Editing a nanobody against a Hyphomicrobiales alpha/beta hydrolase

The target is an alpha/beta hydrolase family protein from Hyphomicrobiales, possibly a single domain of it: MMGGRVASMIADEMLDAGKIAGLLCLGYPFHPPAKPTQLRTKHLAGLRTPTLIVQGTRDEFGTCDEVAGYELSDRIEILWLEDGDHDLKPRKSISGFSAADHLKTTAETVAAWAARLGA

The starting nanobody, numbered sequentially along the chain: QVQLQESGGGLVQAGGSLRLSCKASGITVSLSQMTWYRQAPGKERELVALIASTGFTNTVDSVKGRFTISRDNVQNTVYLEMNNLKPEDTAVYYCNAYDNRRHRSYWGQGTQVTVSS

Co-folded model of the target and the binder:
């Protein structure tokens, strides 16, 4: 069982070998939940692999407010899902969005992003 | 210098319409996730509508069918078209951008919308 962090650490090697065209992460673990200053992002600043991260704005592994200050490669695109947790699930009564809304937004974005790979 | 400049707010009677604009400079709206938020007095800021970099839009249930987010990539501007306005829509409306090139979030200063009964 391999998390998105490990995949992102080997992605450029696999890209150079012609084995992948891009990386999709559903909930990236930027830091441990209780340790927001323990960043796991050093390799992300220079990442060459086209990457889509789908992230909840309240994800305890990296909230929107925290991530908006990180040094990240311009090959990384982030889709922010309002009120989503690490499982990308919102609280409907608070946010006005359902999990189904977020799933649809994710599917549409992934499809559009994947269509741009290899260009 | 990144700037988001909201405009189009004002006083309107219930049932009326307004179009808010968010003109961006220093970022490209088509490479960003653009979001309208609003904050009524004494309440938490809440999301109203978003447009993803792909052009996919989503709106919160309370304004669905009445508000429409759109963008003009040539003018580098995002709009919120607000129809059938109600007193409960009274708030300061803020534009937010998450720029996927710089990975920074930017806020406008807000524009007041007041809906009288």
């Amino acid at each position: 069982m391999m998390g998105g962090r490990v995949a992102s650490m080997i992605a450029d090697e696999m890209l150079d070998a012609g084995k992948i065209a891009g990386l999709l992460c559903l909930g990236y673990p930027f830091h441990p939940p209780a340790k927001p200053t323990q960043l796991r992002t050093k390799h992300l600043a220079g990442l060459r692999t086209p990457t889509l991260i789908v992230q909840g704005t309240r994800d305890e592994f990296g909230t929107c407010d925290e991530v908006a200050g990180y040094e990240l490669s311009d090959r990384i695109e982030i889709l922010w899902l309002e009120d989503g947790d690490h499982d990308l699930k919102p609280r409907k009564s608070i946010s006005g969005f359902s999990a189904a809304d977020h799933l649809k937004t994710t599917a549409e974005t992934v499809a559009a992003w994947a269509a741009r790979l290899g260009a | 210098q990144v700037q988001l400049q909201e405009s189009g707010g004002g006083l309107v009677q219930a049932g009326g319409s307004l179009r808010l604009s968010c003109k961006a400079s220093g970022i490209t709206v088509s490479l960003s996730q653009m979001t309208w938020y609003r904050q009524a007095p004494g309440k938490e800021r809440e999301l109203v509508a978003l447009i993803a970099s792909t052009g996919f839009t989503n709106t919160v249930d309370s304004v669905k069918g009445r508000f429409t987010i759109s963008r003009d990539n040539v003018q580098n501007t995002v709009y919120l078209e607000m129809n059938n306005l109600k007193p409960e829509d009274t708030a300061v409306y803020y534009c937010n951008a998450y720029d996927n090139r710089r990975h920074r979030s930017y806020w406008g200063q807000g524009t007041q919308v007041t809906v009288s009964s």

The structures and binding changes below were all predicted by computation, and none was measured.

Round 1 tried Ser53→Gln in the binder's CDR2. Here's my read on it: probably a gain in affinity. Serine had hydrogen bonded to Glu77, on a target strand, whereas glutamine lay against that residue without the bond. The longer side chain may have covered enough extra surface to outweigh an exposed hydrogen bond, which water can readily replace. Gln53 went into the baseline.

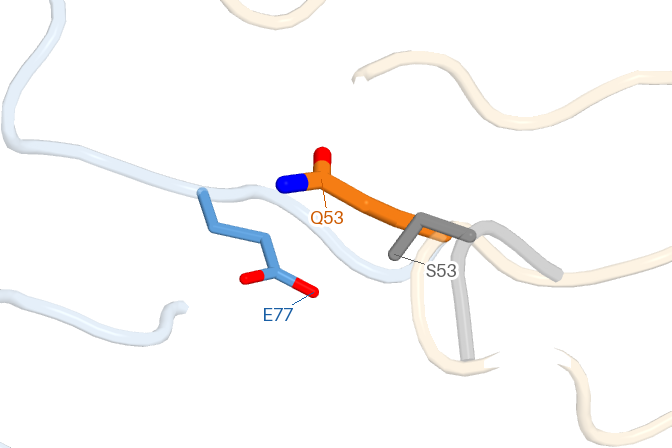
Ser53→Gln beside target Glu77, with the old side chain in gray, the new one in orange and the target in blue. Throughout, dashed lines are the polar contacts of just the one model drawn; the description keeps to bonds found in a majority of the models.

Round 2 combined Asn58→Arg + Asn100→Ser, in CDR2 and CDR3. Predicted engagement of the target fell sharply, and the variant could not be placed reliably. Asn58 had rested on target Phe97 and hydrogen bonded to Thr105, while Asn100 had touched target Glu77 and bonded to the Ile78 backbone. Arginine may have been too long or serine too short, but I couldn't tell which mattered. The baseline stayed.

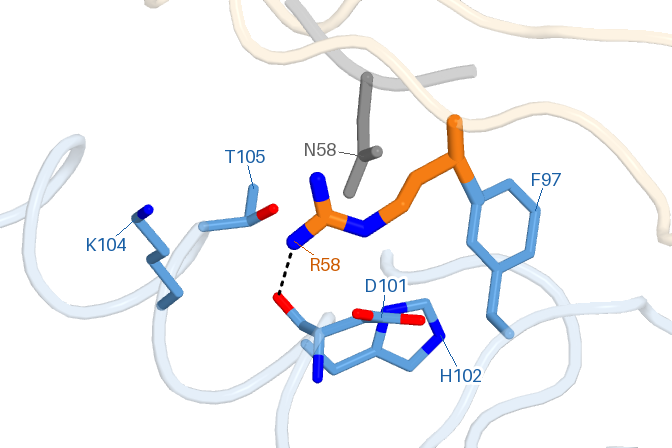
Asn58→Arg with target Phe97, Asp101, His102, Lys104 and Thr105.

Round 3 put Thr54→Val + Thr59→Val + Tyr98→Trp against the baseline, and the predicted advantage went to the variant by a wide margin. In CDR3, Trp98 kept the tyrosine's contacts with target Ala68, Ile78 and Trp80 and also reached Cys64 and Val67, so the larger ring seemed to fill a hydrophobic patch better. In CDR2, Val54 met target Thr109 and Ala112 as threonine had, with a methyl replacing the hydroxyl, and position 59 still only grazed target Phe97.

The gain came despite binder Asn58 losing its bond to target Thr105 and binder His103 loosening its hold on Ser73 and Ile76. All three edits were carried forward, with no way to divide the credit here.

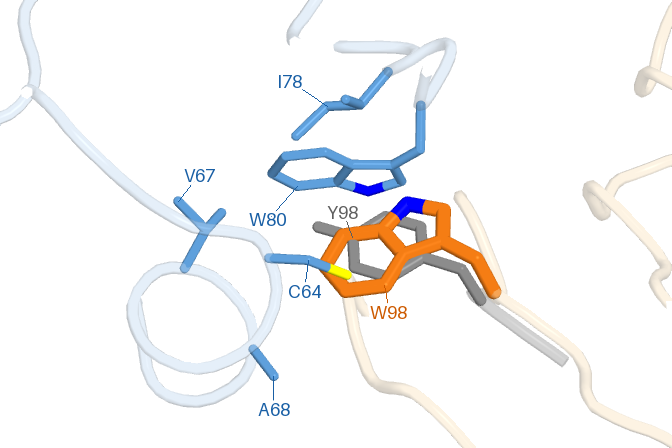
Tyr98→Trp among target Cys64, Val67, Ala68, Ile78 and Trp80.

Round 4 tested Ala52→Ile + Val54→Leu, both in CDR2. My read was a probable large loss in affinity. Ala52 had hardly reached target Leu79 and Thr109, and isoleucine made real contact with Leu79 and Thr105. But Leu54 kept only Ala112, binder Gln53 left Glu77, and binder Phe56 left the target's Lys104 and Thr105. The added bulk probably pushed the loop out of position, and neither edit was kept.

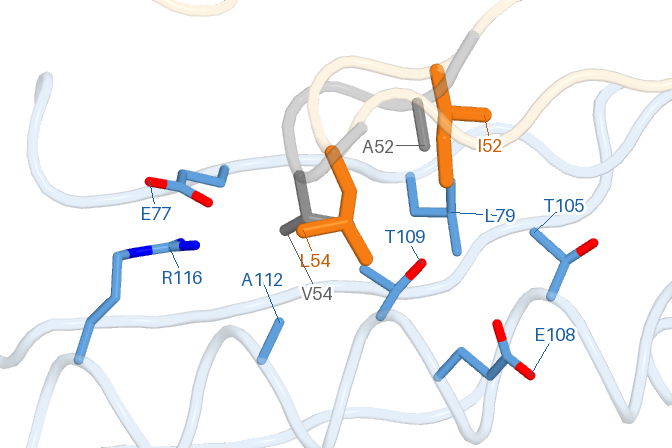
Ala52→Ile + Val54→Leu near target Leu79, Thr105, Thr109 and Ala112.

Round 5 made the single edit Val54→Ile. Modelled engagement waned steeply. Isoleucine touched the same target helix residues, Thr109 and Ala112, and the only contact lost was between binder His103 and target Ile78. That hardly explained so large a drop, though it would fit a site with no room for an extra carbon. Valine stayed.

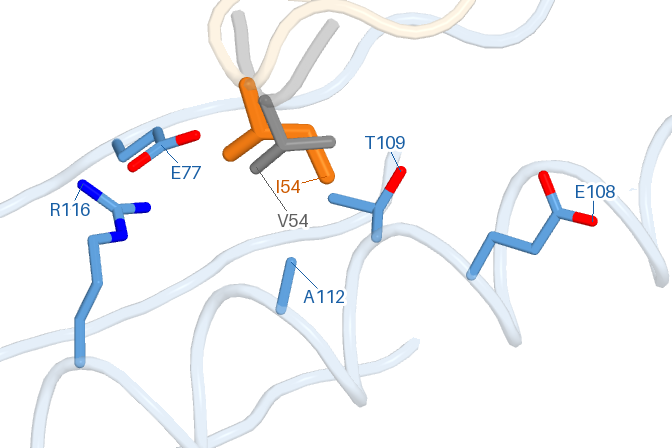
Val54→Ile facing target Glu108, Thr109, Ala112 and Arg116.

Round 6 compared Asn100→Phe + Arg101→Tyr, both in CDR3, with the baseline, which came out far ahead on predicted binding. No trustworthy model of the complex emerged. Binder Arg101 had only brushed target Asp74, but Asn100 had bonded to the Ile78 backbone, which a phenylalanine side chain cannot do. I suspected that loss, although the removed charge could also have mattered. Both edits were dropped.

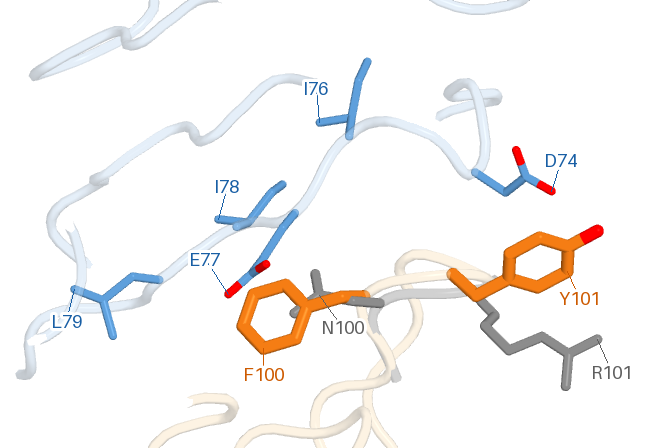
Asn100→Phe + Arg101→Tyr laid onto the baseline's pose, beside target Asp74, Ile76, Glu77, Ile78 and Leu79.

Round 7 tried the reversions Gln53→Ser + Trp98→Tyr. I read this as a likely large loss in affinity. Ser53 recovered its hydrogen bond to target Glu77, and binder His103 regained Ser73 and Ile76, but Tyr98 fell short of target Cys64 and Val67. The restored contacts apparently could not replace the coverage of the larger side chains, so the baseline held.

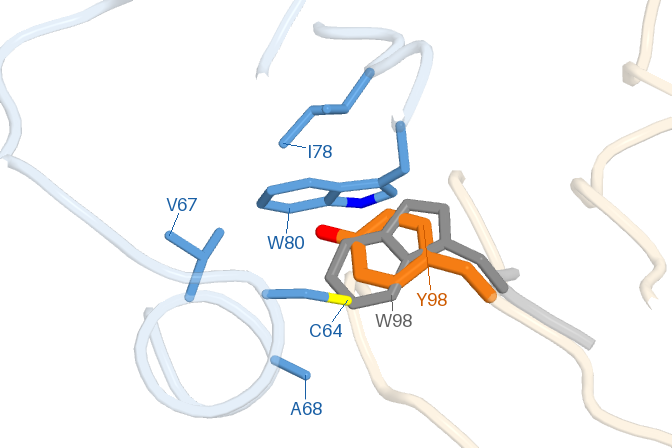
Trp98→Tyr with target Cys64, Val67, Ala68, Ile78 and Trp80.

Round 8 paired Phe56→Ala in CDR2 with Arg104→Glu in CDR3. The variant's predicted engagement intensified. Phe56 had spread across target Lys104, Thr105 and Glu108, while alanine touched only Glu108. Meanwhile binder Val54 reached target Trp113, and binder Asn58 bonded to Thr105 and the Asp101 backbone. Removing the ring may have let CDR2 settle closer to the helix. Binder position 104 skimmed the surface near target Ala68 both before and after, though its charge reversal could have contributed. Both edits joined the baseline.

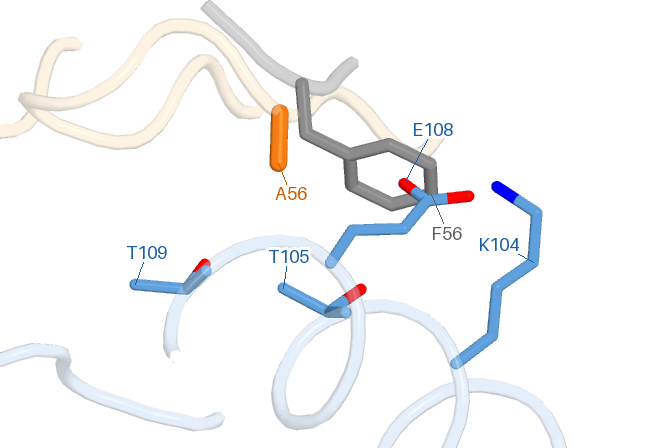
Phe56→Ala opposite target Lys104, Thr105, Glu108 and Thr109.

Round 9 set Ala52→His + Val54→Leu + His103→Ile against that baseline. The computed advantage lay heavily with the baseline, and the variant's placement was too uncertain to interpret. In CDR3, His103 had bonded to the backbone of target Gly69, Leu72 and Ile76 while nestling against Leu72 and Ile78. Isoleucine offers no side-chain hydrogen bonds, and the other edits again added bulk to CDR2. Any of them could have been responsible, and none was kept.

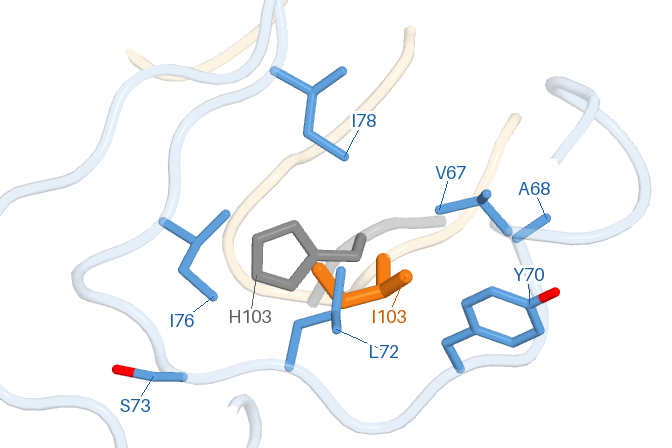
His103→Ile among target Tyr70, Leu72, Ser73, Ile76 and Ile78.

Round 10 tested His103→Gln alone. My read: probably a loss in affinity. Glutamine preserved the bonds to the target's Gly69 and Ile76 backbone and still touched Leu72, but it lost the Leu72 backbone bond and the Ile78 contact. Histidine probably suited this spot because its flat ring can pack and hydrogen bond at once. It remained in the baseline.

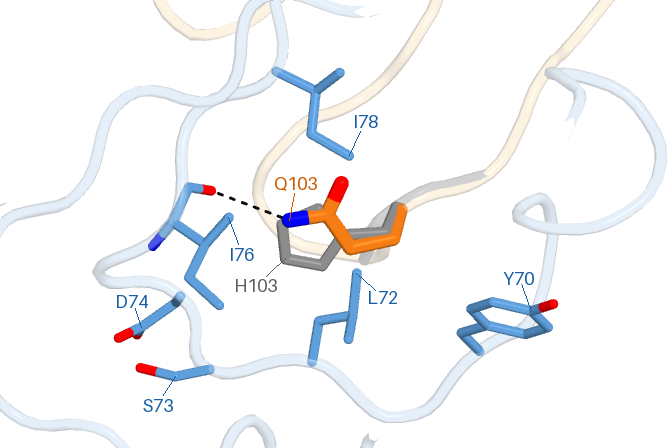
His103→Gln beside target Leu72, Ser73, Ile76 and Ile78.

Round 11 reverted two CDR2 residues, Gln53→Ser + Val54→Thr. Engagement of the target was predicted to wane. Serine again bonded to target Glu77, while threonine kept Thr109 and Ala112 but lost Trp113, and binder His103 slipped off Ile78. Threonine is about the size of valine, so its part in the loss, if any, may have come from putting a hydroxyl in a largely nonpolar spot. The baseline was unchanged.

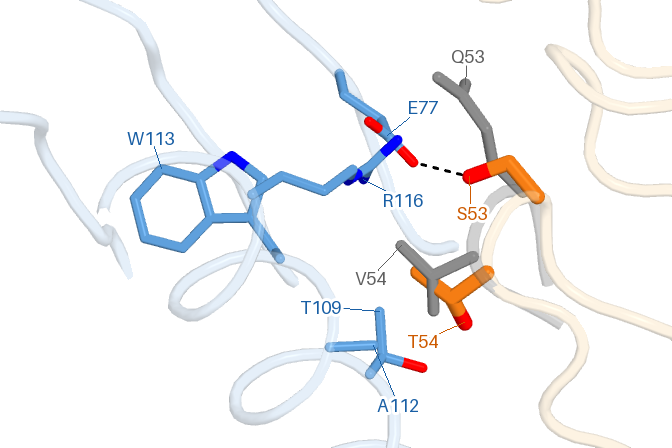
Gln53→Ser + Val54→Thr with target Glu77, Thr109, Ala112, Trp113 and Arg116.

Round 12 matched Arg102→Leu, in CDR3, against the baseline, and predicted binding was roughly a tie. Both side chains made only glancing contact with target Tyr70. A new bond from the binder's Thr57 backbone to target Lys104 brought no evident benefit. With so little contact, position 102 seemed indifferent to this swap of charge for hydrophobicity, and arginine stayed.

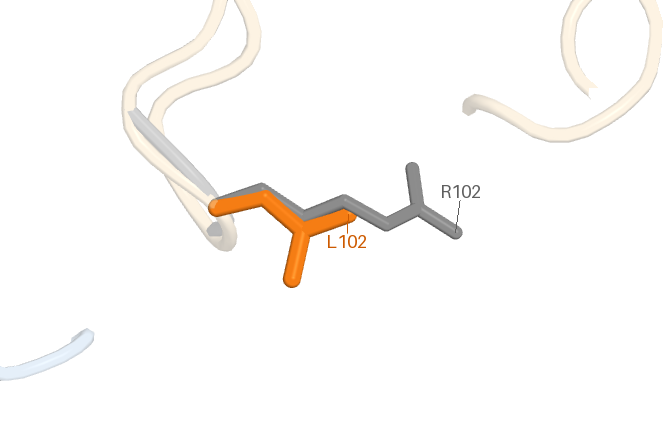
Arg102→Leu, with no target residue near enough to be drawn.

Round 13 tried Val54→Thr + Ala56→Phe + Trp98→Tyr. I took it as a probable large drop in affinity. Phe56 regained target Lys104 and Thr105, but Thr54 lost Trp113 and Tyr98 lost Cys64 and Val67. Binder Asn58 gave up its bond to the target's Asp101 backbone. Framework Asp61 left target Gly96 and formed a salt bridge with Lys92, though close to the like-charged Asp101. Weaker hydrophobic packing and a shifted CDR2 were plausible causes, and the edits were discarded.

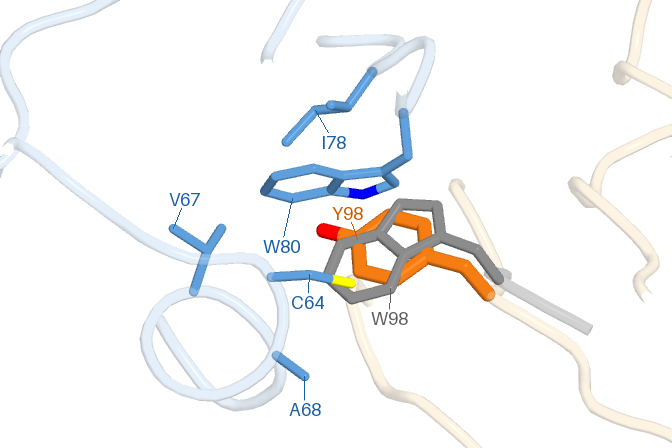
Trp98→Tyr against target Cys64, Val67, Ala68, Ile78 and Trp80.

Round 14 combined Val54→Ile + Asn58→Arg + Glu104→Ser. Computed engagement weakened greatly. Ile54 traded target Trp113 for Arg116, and Arg58 held Phe97 and Thr105 but lost the Asp101 backbone bond. Ser104 stayed as peripheral as the glutamate had been. In the framework, binder Lys64 lost its salt bridge to target Asp101 and binder Asp61 lost its backbone bond to Gly96. Since isoleucine at 54 had already been costly alone, the other edits were hard to judge. The baseline stood.

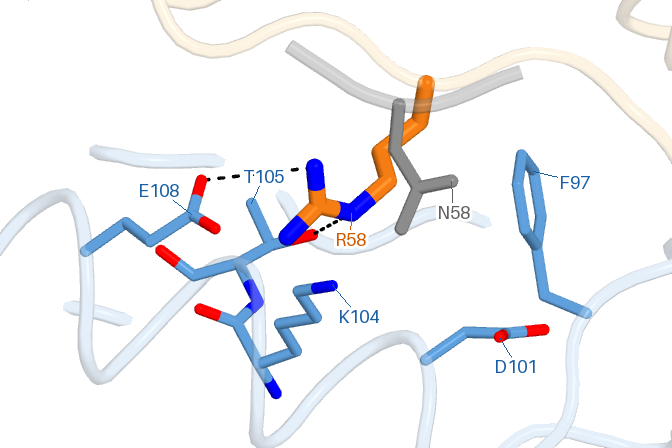
Asn58→Arg near target Phe97, Asp101, Lys104, Thr105 and Glu108.

Round 15 weighed Ala56→His against the baseline, which kept a large predicted advantage. Histidine added contact with target Thr105 and a hydrogen bond to Glu108. However, binder Asn58 lost its bond to the Asp101 backbone, and binder Asp61 moved near target Lys92 and Asp101, much as when phenylalanine returned. I inferred that a ring at 56 props this side of the binder out of its preferred position, even while making good contacts itself. Alanine was retained.

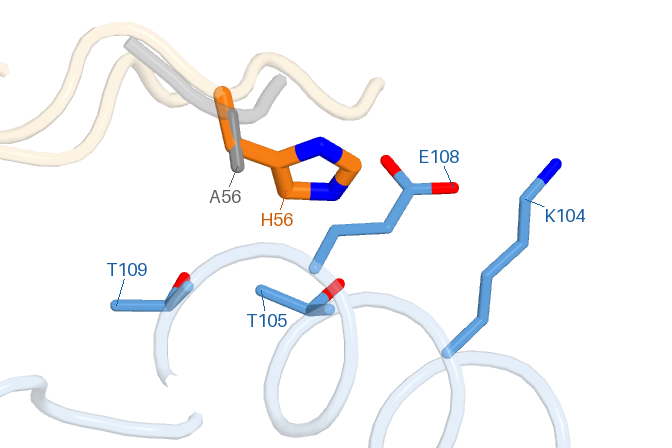
Ala56→His facing target Lys104, Thr105, Glu108 and Thr109.

Round 16 tested Asn58→Gln + Trp98→Phe + Arg102→Tyr. My reading was that affinity probably fell. Gln58 kept the asparagine's contacts and added a bond to target His102, while binder Tyr102 remained marginal. Phe98, like tyrosine, missed target Cys64 and Val67. Elsewhere, framework Tyr37 lost its bond to target Glu82, and binder Val54 and Ala56 came away from Trp113 and Glu108. The smaller ring at 98 was a reasonable suspect but was not isolated. Nothing was carried forward.

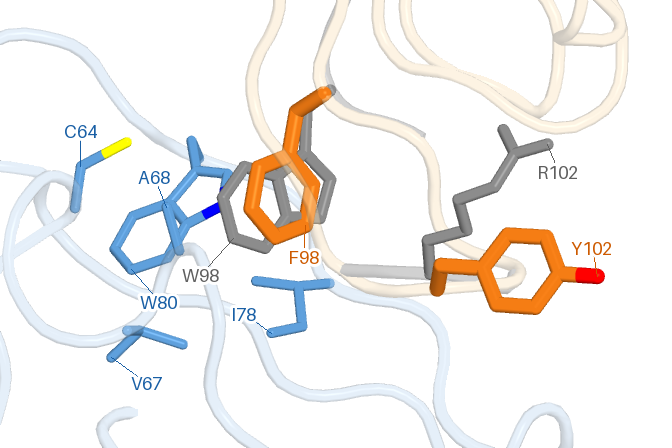
Trp98→Phe + Arg102→Tyr, shown with target Cys64, Val67, Ala68, Ile78 and Trp80.

Round 17 tried Gln53→His + Asn100→Tyr. Predicted engagement dropped a long way. His53 both touched and hydrogen bonded to target Glu77. Tyr100 also touched Glu77 but lost the bond to the Ile78 backbone, while binder His103 lost Ile78 and Val54 lost Trp113. Along with the earlier replacements at 100, this suggested that asparagine's short amide suits the target's strand edge, although it was never changed alone. The baseline remained.

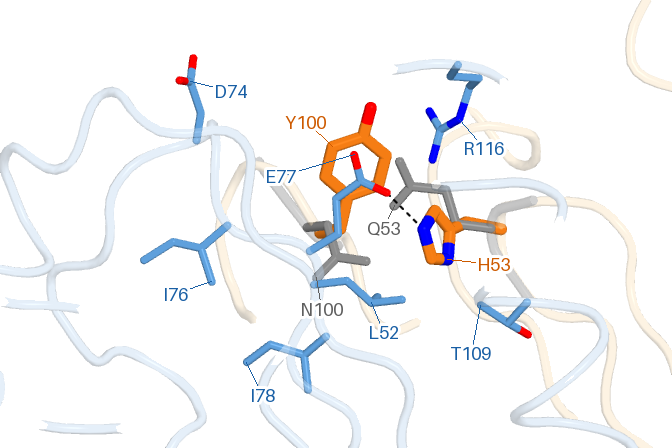
Gln53→His + Asn100→Tyr near target Ile76, Glu77, Ile78, Thr109 and Arg116.

Round 18 put Gln33→Ile + Trp98→Tyr up against the baseline. The prediction strongly favored the baseline and gave no dependable arrangement for the variant. Gln33, in CDR1, had leaned on target Trp80 and bonded to its backbone, a bond that isoleucine's side chain cannot make. Trp98 had also touched Trp80, so the pair may have undermined the same region together. Neither edit was kept.

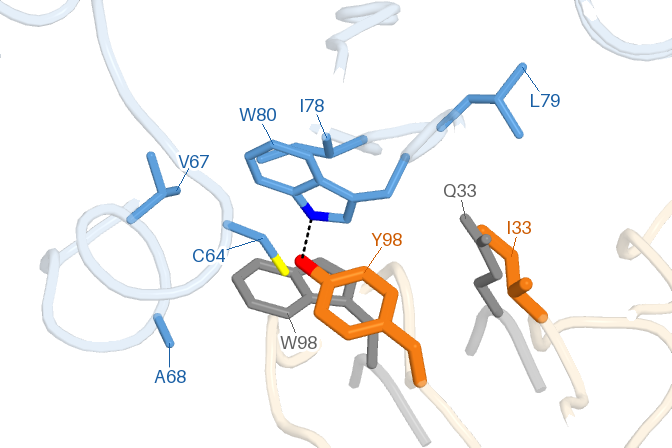
Gln33→Ile + Trp98→Tyr around target Cys64, Val67, Ala68, Ile78, Leu79 and Trp80.

The best design overall was the round 8 baseline, carrying Ser53→Gln + Thr54→Val + Phe56→Ala + Thr59→Val + Tyr98→Trp + Arg104→Glu. It had a confidently modelled interface and was predicted to bind far better than the starting nanobody.

Its sequence: QVQLQESGGGLVQAGGSLRLSCKASGITVSLSQMTWYRQAPGKERELVALIAQVGATNVVDSVKGRFTISRDNVQNTVYLEMNNLKPEDTAVYYCNAWDNRRHESYWGQGTQVTVSS

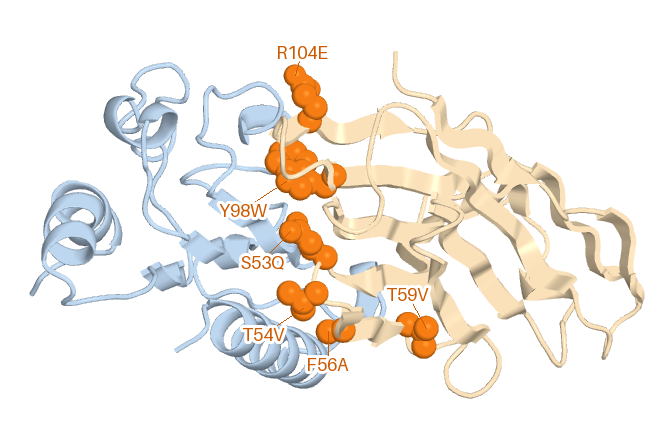
The whole final complex, with the target in pale blue, the binder in pale orange and the side chains that differ from the start as orange spheres.

For this target, the predictions favor a large aromatic at binder position 98, where only tryptophan, of the residues tried, spanned target Cys64, Val67, Ala68, Ile78 and Trp80. Around it they favor polar side chains that bond to exposed target backbone: Gln33 to Trp80, Asn100 to Ile78, and His103 to Leu72 and Ile76. Of those, only His103 was tested alone.

Along the target helix running through Thr105 and Trp113, they favor a compact CDR2, with valine at 54, alanine at 56, probably alanine at 52, and asparagine at 58 to reach Thr105 and the Asp101 backbone. Glutamine at 53 is preferred over serine beside target Glu77. The modelled interface also draws on binder residues that were never edited singly or at all: Tyr37 and Leu47 at target Glu82, Val60 and Asp61 at Gly96, and salt bridges from Lys64 to target Asp101 and from Arg101 to target Asp74. Binder position 102 looks tolerant, and the separate roles of Val59 and Glu104 remain unresolved.

The predictions argue against anything larger than valine at 54, rings at 56, smaller rings at 98, and trading the backbone-bonding side chains for hydrophobic ones. They also warn against judging an edit by its own new hydrogen bond, since several variants gained one while losing contacts elsewhere and were predicted to bind more weakly.